Engineer: The target is hydroxypyruvate isomerase from Gammaproteobacteria.
Target sequence: MLMKEDILLLIEPINHFDIPGFHLTGTRQALKLIDDVSCCNLKIQYDIYHMQRMEGELTNTMTQWADKIGHLQIADNPHRGEPGTGEINYEYLFTVIENSDYNGWVGCEYKPQTTTEAGLRWMDPYR
Starting binder sequence: MEEVFVIPIKEFPEEVQESLEKLAKYVKEHSPNGVMKVRLARPNEPEPIFYLVLTPDGKVTLYR

This is the structural model for those sequences.
């Protein structure tokens, strides 16, 4: 059927302040897991909201480990709204991502109170 | 609307079955009270296929 490279398993570190009970809460922990499990189709879903809460160092982490990240997920801190509604400088962050080795997608979480198109308009300058 | 299903690992695409089994074993060994969120995604698609939650008892629960 499909080759291993066509489907990724993405493990996602989740901040334990909002959502207790998840095993993974940080990037270094996820990297160790990937090394321990030793699967070629295993990568990180890096959620900027969660990692802002747990560890910070967003641009350094994303650029250093770009080849281990298979998907970027975004929301703003502290209220988990669209980029631009909180404290994270997404204009700077996105320029860093575009100049990095990361070649995957950036996803937004849908919320019942906002539309997908409204949540994605912050991307218009970078498309 | 979010749908929830418990799926045997053998019913996933064969290319990910070994990786899922290894992850489930890892969760059981390292996080007996915790769970792990996993997504299946194609590298060039903006939307992952679905979410999985691996529990310490080895169950794989699918979320969409």
Every structure here, and every gain, loss or tie, is a computed estimate, not a measurement. The first round is L40->V. L40 is on the binder's second strand, against the target's I7 and L9. Is the L40->V variant an improvement over the starting design for binding the target?

Analyst: No, it's predicted to be on par, so the starting design stays the current lead. V40 still rests against the target's L9 but no longer reaches I7. Valine is smaller yet still apolar, which may be why the loss costs so little.

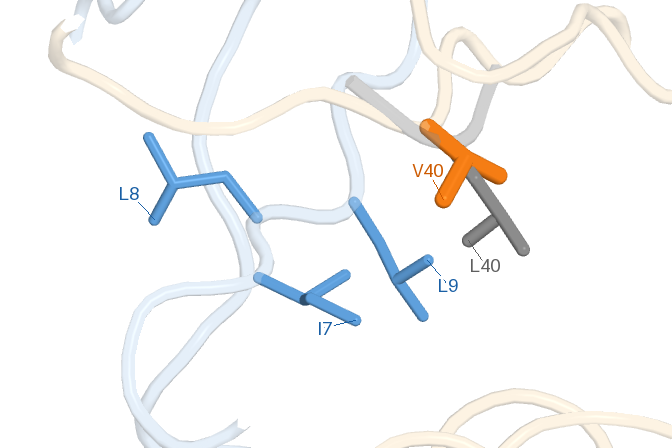
L40->V on the binder, old side chain gray and new one orange, with the target's I7, L8 and L9 in blue. The close-ups each come from a single predicted structure, whose polar contacts are dashed; the description keeps to bonds found in a majority of the models.

Engineer: Next is Y26->M + R39->K + R42->L. Y26, on the first helix, touches the target's H23, L33, D36 and V37. R39, on the second strand, shares a backbone hydrogen bond with L10, lies against L10 and Q45, and hydrogen-bonds to Q45 and Q73. R42, in a loop, only grazes D6. True or false: these replacements would cost the binder some of its binding to the target?

Analyst: True, some binding is predicted to be lost, and the lead stands. M26 no longer meets H23. K39 keeps the backbone bond to L10 and gains a salt bridge with E12, but gives up the side-chain hydrogen bonds to Q45 and Q73. L42 now lies against I7. The lost hydrogen bonds may matter, but this round can't separate the three.

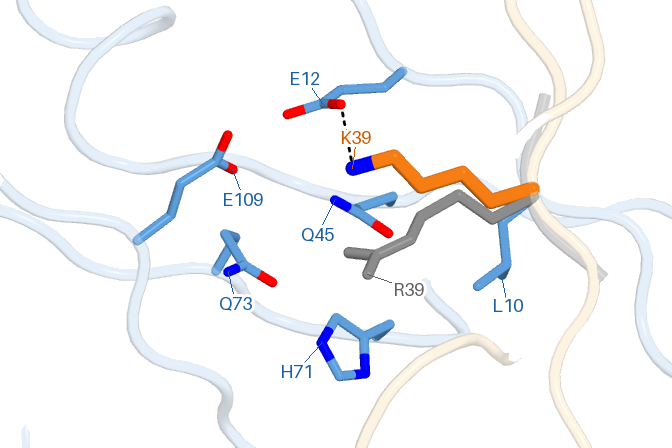
R39->K on the binder, with the target's L10, E12, Q45, H71 and Q73 among the residues drawn.

Engineer: Then M36->L + A41->E + V53->I. M36 sits among the target's I11, H23, L24 and L33. A41, on the same strand, shares a backbone hydrogen bond with L8 and touches L10. V53, on the third strand, has no steady contact. Would this leave the binder binding the target any differently from the current lead?

Analyst: Yes, more strongly, by prediction, so all three replacements carry forward. L36 keeps I11 and L24 but loses H23 and L33. E41 keeps both of A41's contacts, and I53 now meets the target's F22. The extra apolar contact from the larger I53 may help, though nothing here isolates it.

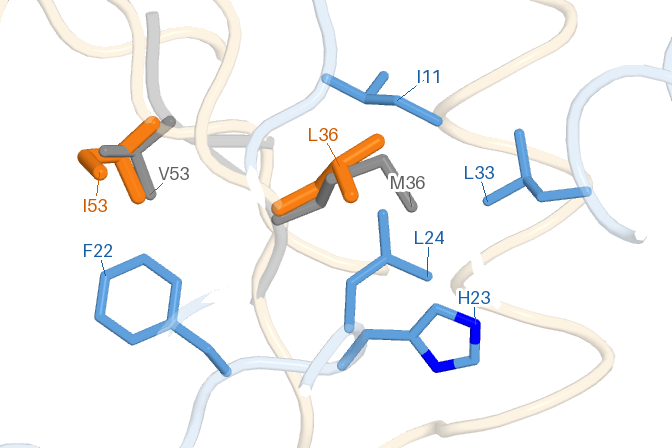
M36->L and V53->I on the binder, with the target's I11, F22, H23, L24 and L33.

Engineer: On that new lead, E15->Q + P46->R. E15, on the first helix, is beside the target's E5 and I7, while P46, in a loop, leans on W105. Does this variant bind more tightly than the current lead?

Analyst: No, binding is predicted to be essentially unchanged, and neither replacement is kept. Q15 stays against I7 but leaves E5, and R46 stays against W105. Each position keeps one of its neighbors, which may explain the tie.

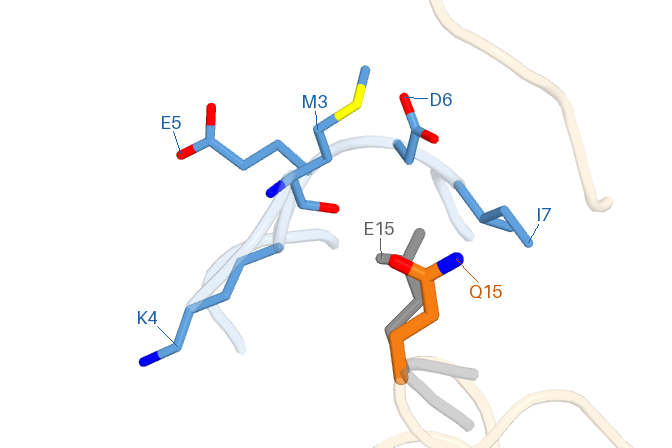
E15->Q on the binder, with the target's E5 and I7 among the residues drawn.

Engineer: Now a single replacement, K37->S. In the current lead K37, on the second strand, shares a backbone hydrogen bond with the target's E12, touches E12 and F22, and forms salt bridges with E12 and E109. Predict the consequence for target engagement.

Analyst: Probably weaker engagement, so K37 stays. S37 keeps the backbone bond, hydrogen-bonds to E12, and touches I14 and F22. What it lacks is a positive charge to set against the two acids, and that is the likeliest reason for the drop.

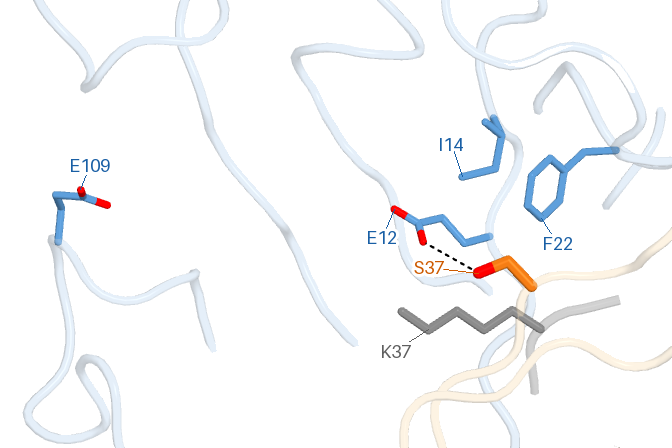
K37->S on the binder, with the target's E12, I14, F22 and E109.

Engineer: Position 37 returns in K37->N + V38->L + E41->F. K37 has the contacts just described, V38 lies against the target's L9, and E41 has its backbone bond to L8 and its contact with L10. Is this variant an improvement over the current lead?

Analyst: No, it's a predicted step backward, and the lead is unchanged. N37 hydrogen-bonds to E12 but loses both salt bridges. L38 adds I11 to L9, and F41 adds H71 and W105. So two positions gain apolar or aromatic contact and the design still slips. Losing the lysine's charge would fit, as it does for K37->S, but the three arrive together.

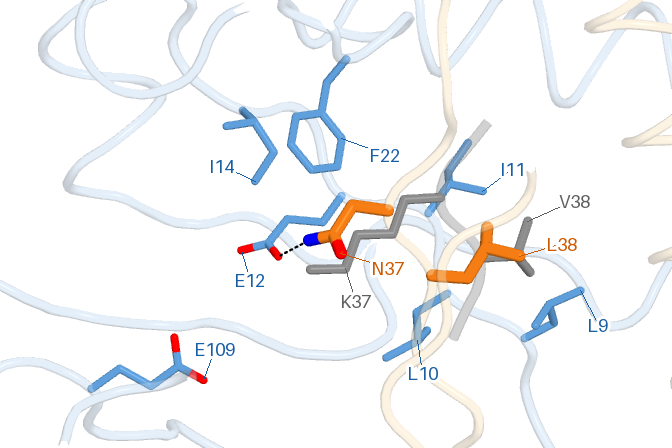
K37->N and V38->L on the binder, with the target's L9, I11, E12, F22 and E109 among the residues drawn.

Engineer: Next, I7->V + E14->Q + I49->L. The binder's own I7 and E14 have no steady contact with the target, and its I49, in a loop, touches the target's I7. True or false: this would cost the binder some of its binding?

Analyst: False; binding is predicted to hold, without improving, so the lead remains. V7 and Q14 still touch nothing steadily, and L49 still meets the target's I7. Leucine and isoleucine are alike in size and polarity, so a tie is unsurprising.

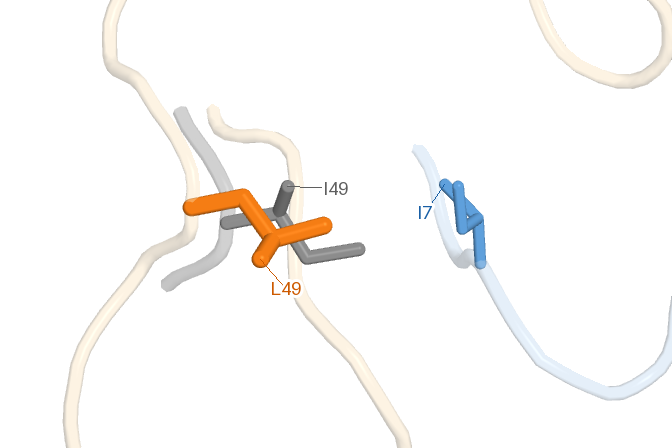
I49->L on the binder, with the target's I7.

Engineer: Then S19->G + S31->K + V38->I. S19, on the first helix, touches the target's L9. S31, in a loop, touches H23, and V38 touches L9. Would this leave the binder binding any differently from the current lead?

Analyst: No, essentially no differently, according to the prediction, and the lead stays put. G19 has only slight contact with L9 and C39. K31 keeps H23 and adds a side-chain hydrogen bond to the backbone of F22. I38 stays on L9. The new bond at 31 may offset what the bare glycine gives up.

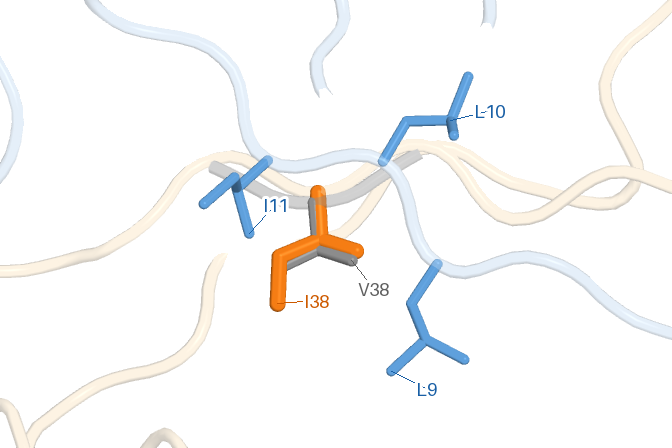
V38->I on the binder, with the target's L9, L10 and I11.

Engineer: Now R39->L + E41->W. In the current lead R39 shares a backbone bond with the target's L10, touches L10 and H71, and hydrogen-bonds to H71. E41 bonds to L8 through the backbone and touches L10. Does this variant bind more tightly than the current lead?

Analyst: No; binding is predicted to be weaker, so R39 and E41 stay. L39 keeps the backbone bond and touches L10 and Q45, but its side chain can't hydrogen-bond to H71. W41 reaches L8, L10 and H71. Elsewhere, K37 loses its backbone bond to E12. The lost polar contacts may outweigh the tryptophan's added ones, though the two replacements aren't separated.

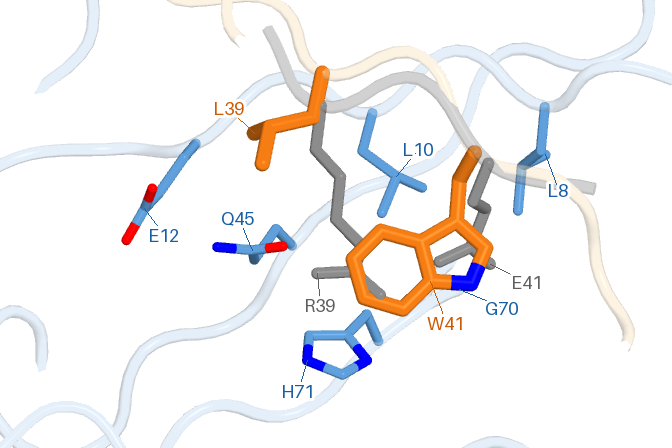
R39->L and E41->W on the binder, with the target's L8, L10, Q45 and H71 among the residues drawn.

Engineer: Next is L23->Y + L36->M. L23, on the first helix, touches the target's L42, and L36 touches I11 and L24. Predict the consequence for target engagement.

Analyst: Probably much weaker engagement, and the lead stands. The contacts don't explain it: Y23 touches L9, L33, V37 and L42, more than L23 did, and M36 keeps both of L36's neighbors. The starting design carries M36, so suspicion leans toward the bulkier, more polar tyrosine, but that isn't isolated.

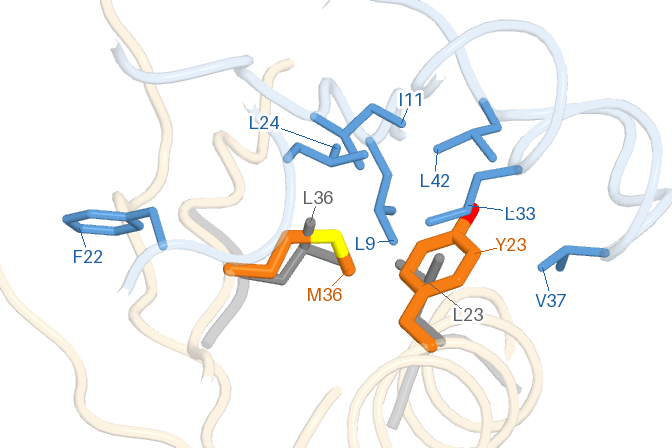
L23->Y and L36->M on the binder, with the target's L9, I11, L24, L33, V37 and L42 among the residues drawn.

Engineer: Then P13->N + E15->Q + K37->P. P13, in the loop before the first helix, touches the target's I7. E15 touches E5 and I7, and K37 has its backbone bond and salt bridges as before. Is this variant an improvement?

Analyst: No, it's a large step backward by prediction, and nothing is kept. The modelled binder shifts on the target. N13 just grazes I7, Q15 moves near C40 and N41, and P37 loses the backbone bond and both salt bridges. Proline has neither lysine's charge nor its full capacity for backbone hydrogen bonding, so P37 is a plausible culprit, but not a proven one.

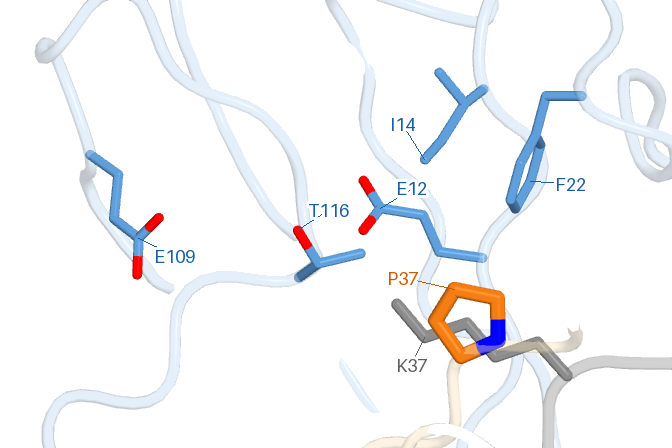
K37->P on the binder, with the target's E12, I14, F22 and E109 among the residues drawn.

Engineer: Next, V38->M + R39->Y. V38 touches the target's L9, and R39 has its backbone bond to L10 and its contacts with L10 and H71, including the hydrogen bond to H71. True or false: this would cost the binder some of its binding?

Analyst: False; it is predicted to gain binding, so M38 and Y39 both join the lead. The modelled pose shifts somewhat. M38 stays on L9. Y39 keeps the backbone bond, touches L10, E12 and Q45, and hydrogen-bonds to E12. A side chain that is both aromatic and able to hydrogen-bond may suit this mixed patch, though M38 arrives with it.

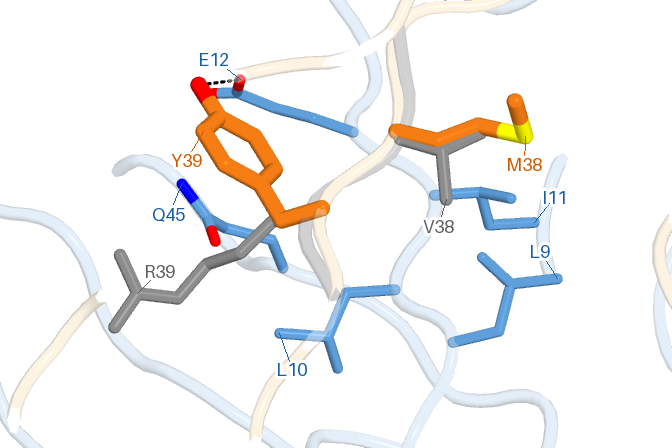
V38->M and R39->Y, the old binder laid onto the new pose, with the target's L9, L10, I11, E12 and Q45.

Engineer: On this lead, K37->Q + L40->A + L62->F. K37 now has its backbone bond and a salt bridge to the target's E12, and touches I14 and F22. L40 touches I7, L9 and W122, and L62, on the fourth strand, touches M123. Would this leave the binder binding any differently?

Analyst: Yes, far more weakly, the prediction says, and the lead is unchanged. Q37 keeps the backbone bond but not the salt bridge, A40 has only slight contact with I7, L8 and L9, and F62 has no steady contact. Alanine's small size and the lost charge at 37 could both contribute; the round can't apportion blame.

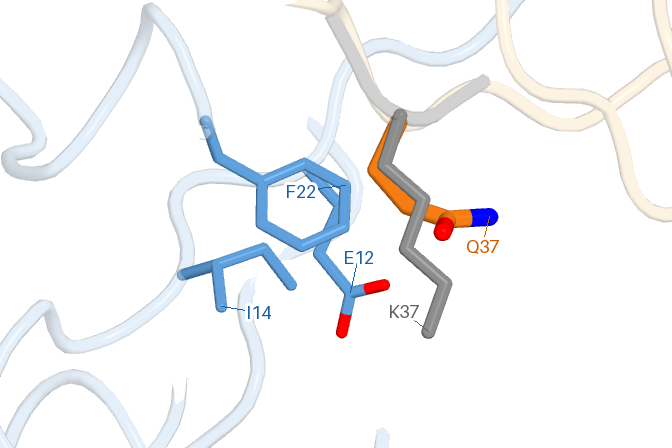
K37->Q on the binder, with the target's E12, I14 and F22.

Engineer: A single replacement next: L20->R. L20 is on the first helix, against the target's L9. Does this variant bind more tightly than the current lead?

Analyst: No; binding is predicted to be far weaker, and L20 stays. The model can't settle on a reliable placement for the binder, so there are no new contacts to read. A positive charge facing an apolar leucine is the likely trouble.

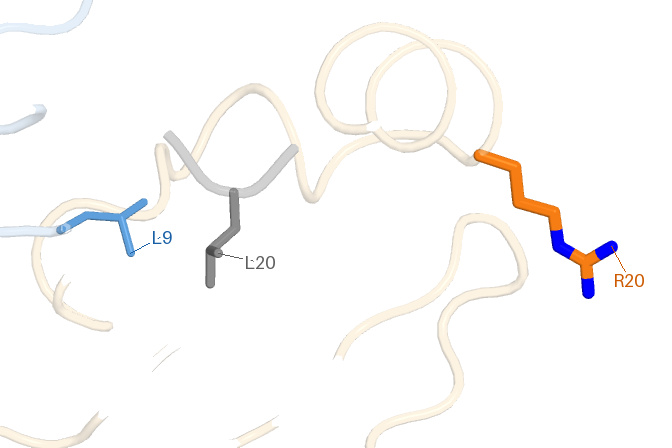
L20->R, the variant laid onto the earlier design's pose, with the target's L9.

Engineer: Now V35->P. V35, in the loop before the second strand, shares backbone hydrogen bonds with the target's G21 and H23 and touches F22. Predict the consequence for target engagement.

Analyst: Probably stronger engagement, so P35 enters the lead. P35 keeps F22 and the backbone bond to H23 but loses the one to G21. Nearby, P32 now touches H23, and L36 trades I11 for H23 and L33. Those added contacts may compensate for the lost bond, but they don't fully explain the gain.

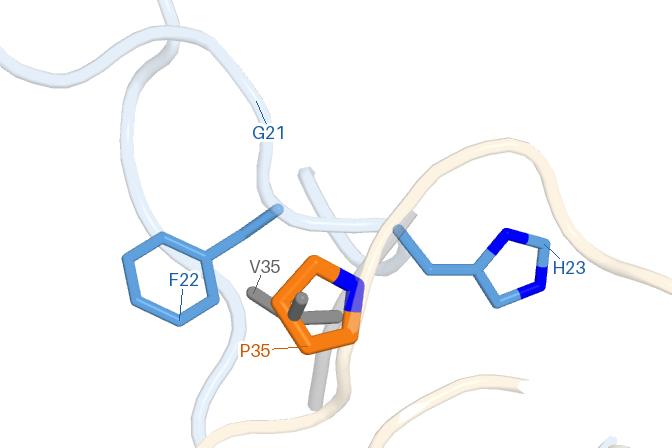
V35->P on the binder, with the target's G21, F22 and H23.

Engineer: Then Y39->R, which restores the starting residue. Y39 bonds to L10 through the backbone, touches the target's L10, E12 and Q45, and hydrogen-bonds to E12. Is this variant an improvement over the current lead?

Analyst: No, it's a predicted step backward, so Y39 stays. R39 keeps the backbone bond, touches L10 and H71, and hydrogen-bonds to Q45. K37 even regains its salt bridge with E12, yet the design slips. Losing the aromatic ring and its hydrogen bond to E12 is the likely cost.

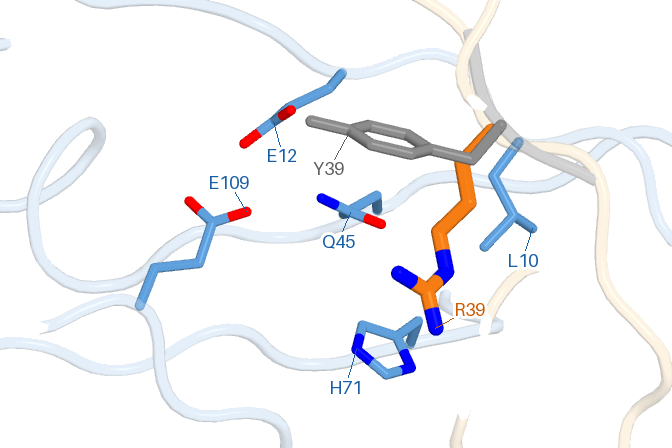
Y39->R on the binder, with the target's L10, E12, Q45 and H71 among the residues drawn.

Engineer: Next, P13->I + R42->G. Both P13 and R42 touch the target's I7. True or false: this would cost the binder some of its binding?

Analyst: True, binding is predicted to be lost, and the lead keeps P13 and R42. I13 still touches I7, while G42 only grazes it, and P32 loses H23. Glycine has no side chain to cover I7, which may be the weak point, though the pair isn't separated.

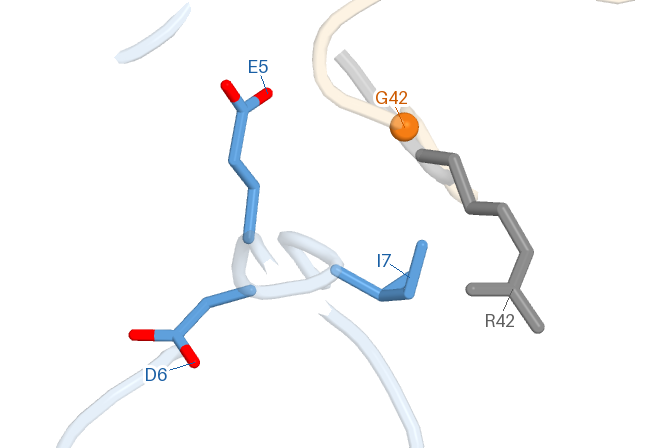
R42->G on the binder, with the target's E5, D6 and I7.

Engineer: That was the last round. Which design finishes best?

Analyst: The lead from the V35->P round, predicted to bind far better than the starting design. It carries V35->P, M36->L, V38->M, R39->Y, A41->E and V53->I.
Final binder sequence: MEEVFVIPIKEFPEEVQESLEKLAKYVKEHSPNGPLKMYLERPNEPEPIFYLILTPDGKVTLYR

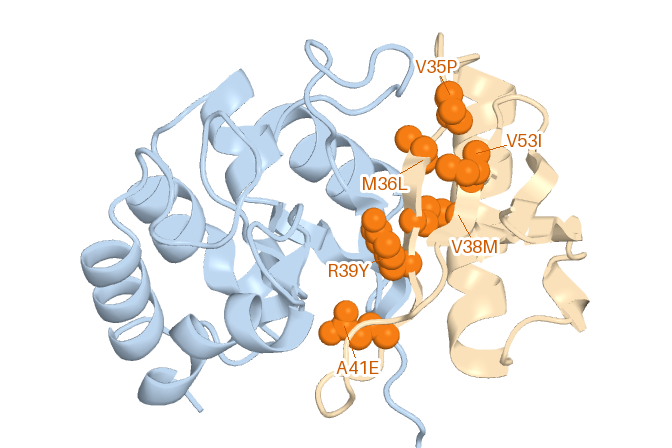
The whole final complex, target pale blue and binder pale orange, with the side chains that differ from the start as orange spheres.

Engineer: So what does this target want from a binder?

Analyst: The predictions favor an apolar helix face and a well-paired strand. On the first helix, L20 and L23 cover the target's L9 and L42. Arginine at 20 is the clearest thing to avoid; tyrosine at 23 also looks risky, though it was tried only alongside another replacement. Y26 sits against L33, D36 and V37, and methionine there appears only in a losing group.

On the second strand, backbone hydrogen bonds to L8, L10 and E12 run through positions 41, 39 and 37. Position 37 favors lysine, near the acidic E12 and E109: serine alone is worse, and asparagine, proline and glutamine all sit in losing groups. Position 39 favors tyrosine, which beats arginine directly in the later lead. Position 38 needs an apolar side chain for L9, with valine and isoleucine about equal and methionine part of a gain. Position 40 should also be apolar and large enough to cover L9: valine holds, while alanine belongs to a much weaker group.

Around the strand, proline at 35 is favored on its own evidence. L36, E41 and I53 gain together, so their separate worth is unknown, but phenylalanine and tryptophan at 41 occur only in losing groups. P13 and R42 cover the target's I7, and glycine at 42 is best avoided, with the same doubt. Positions 15, 19, 31, 46 and 49 look more forgiving, since changes there can leave predicted binding level.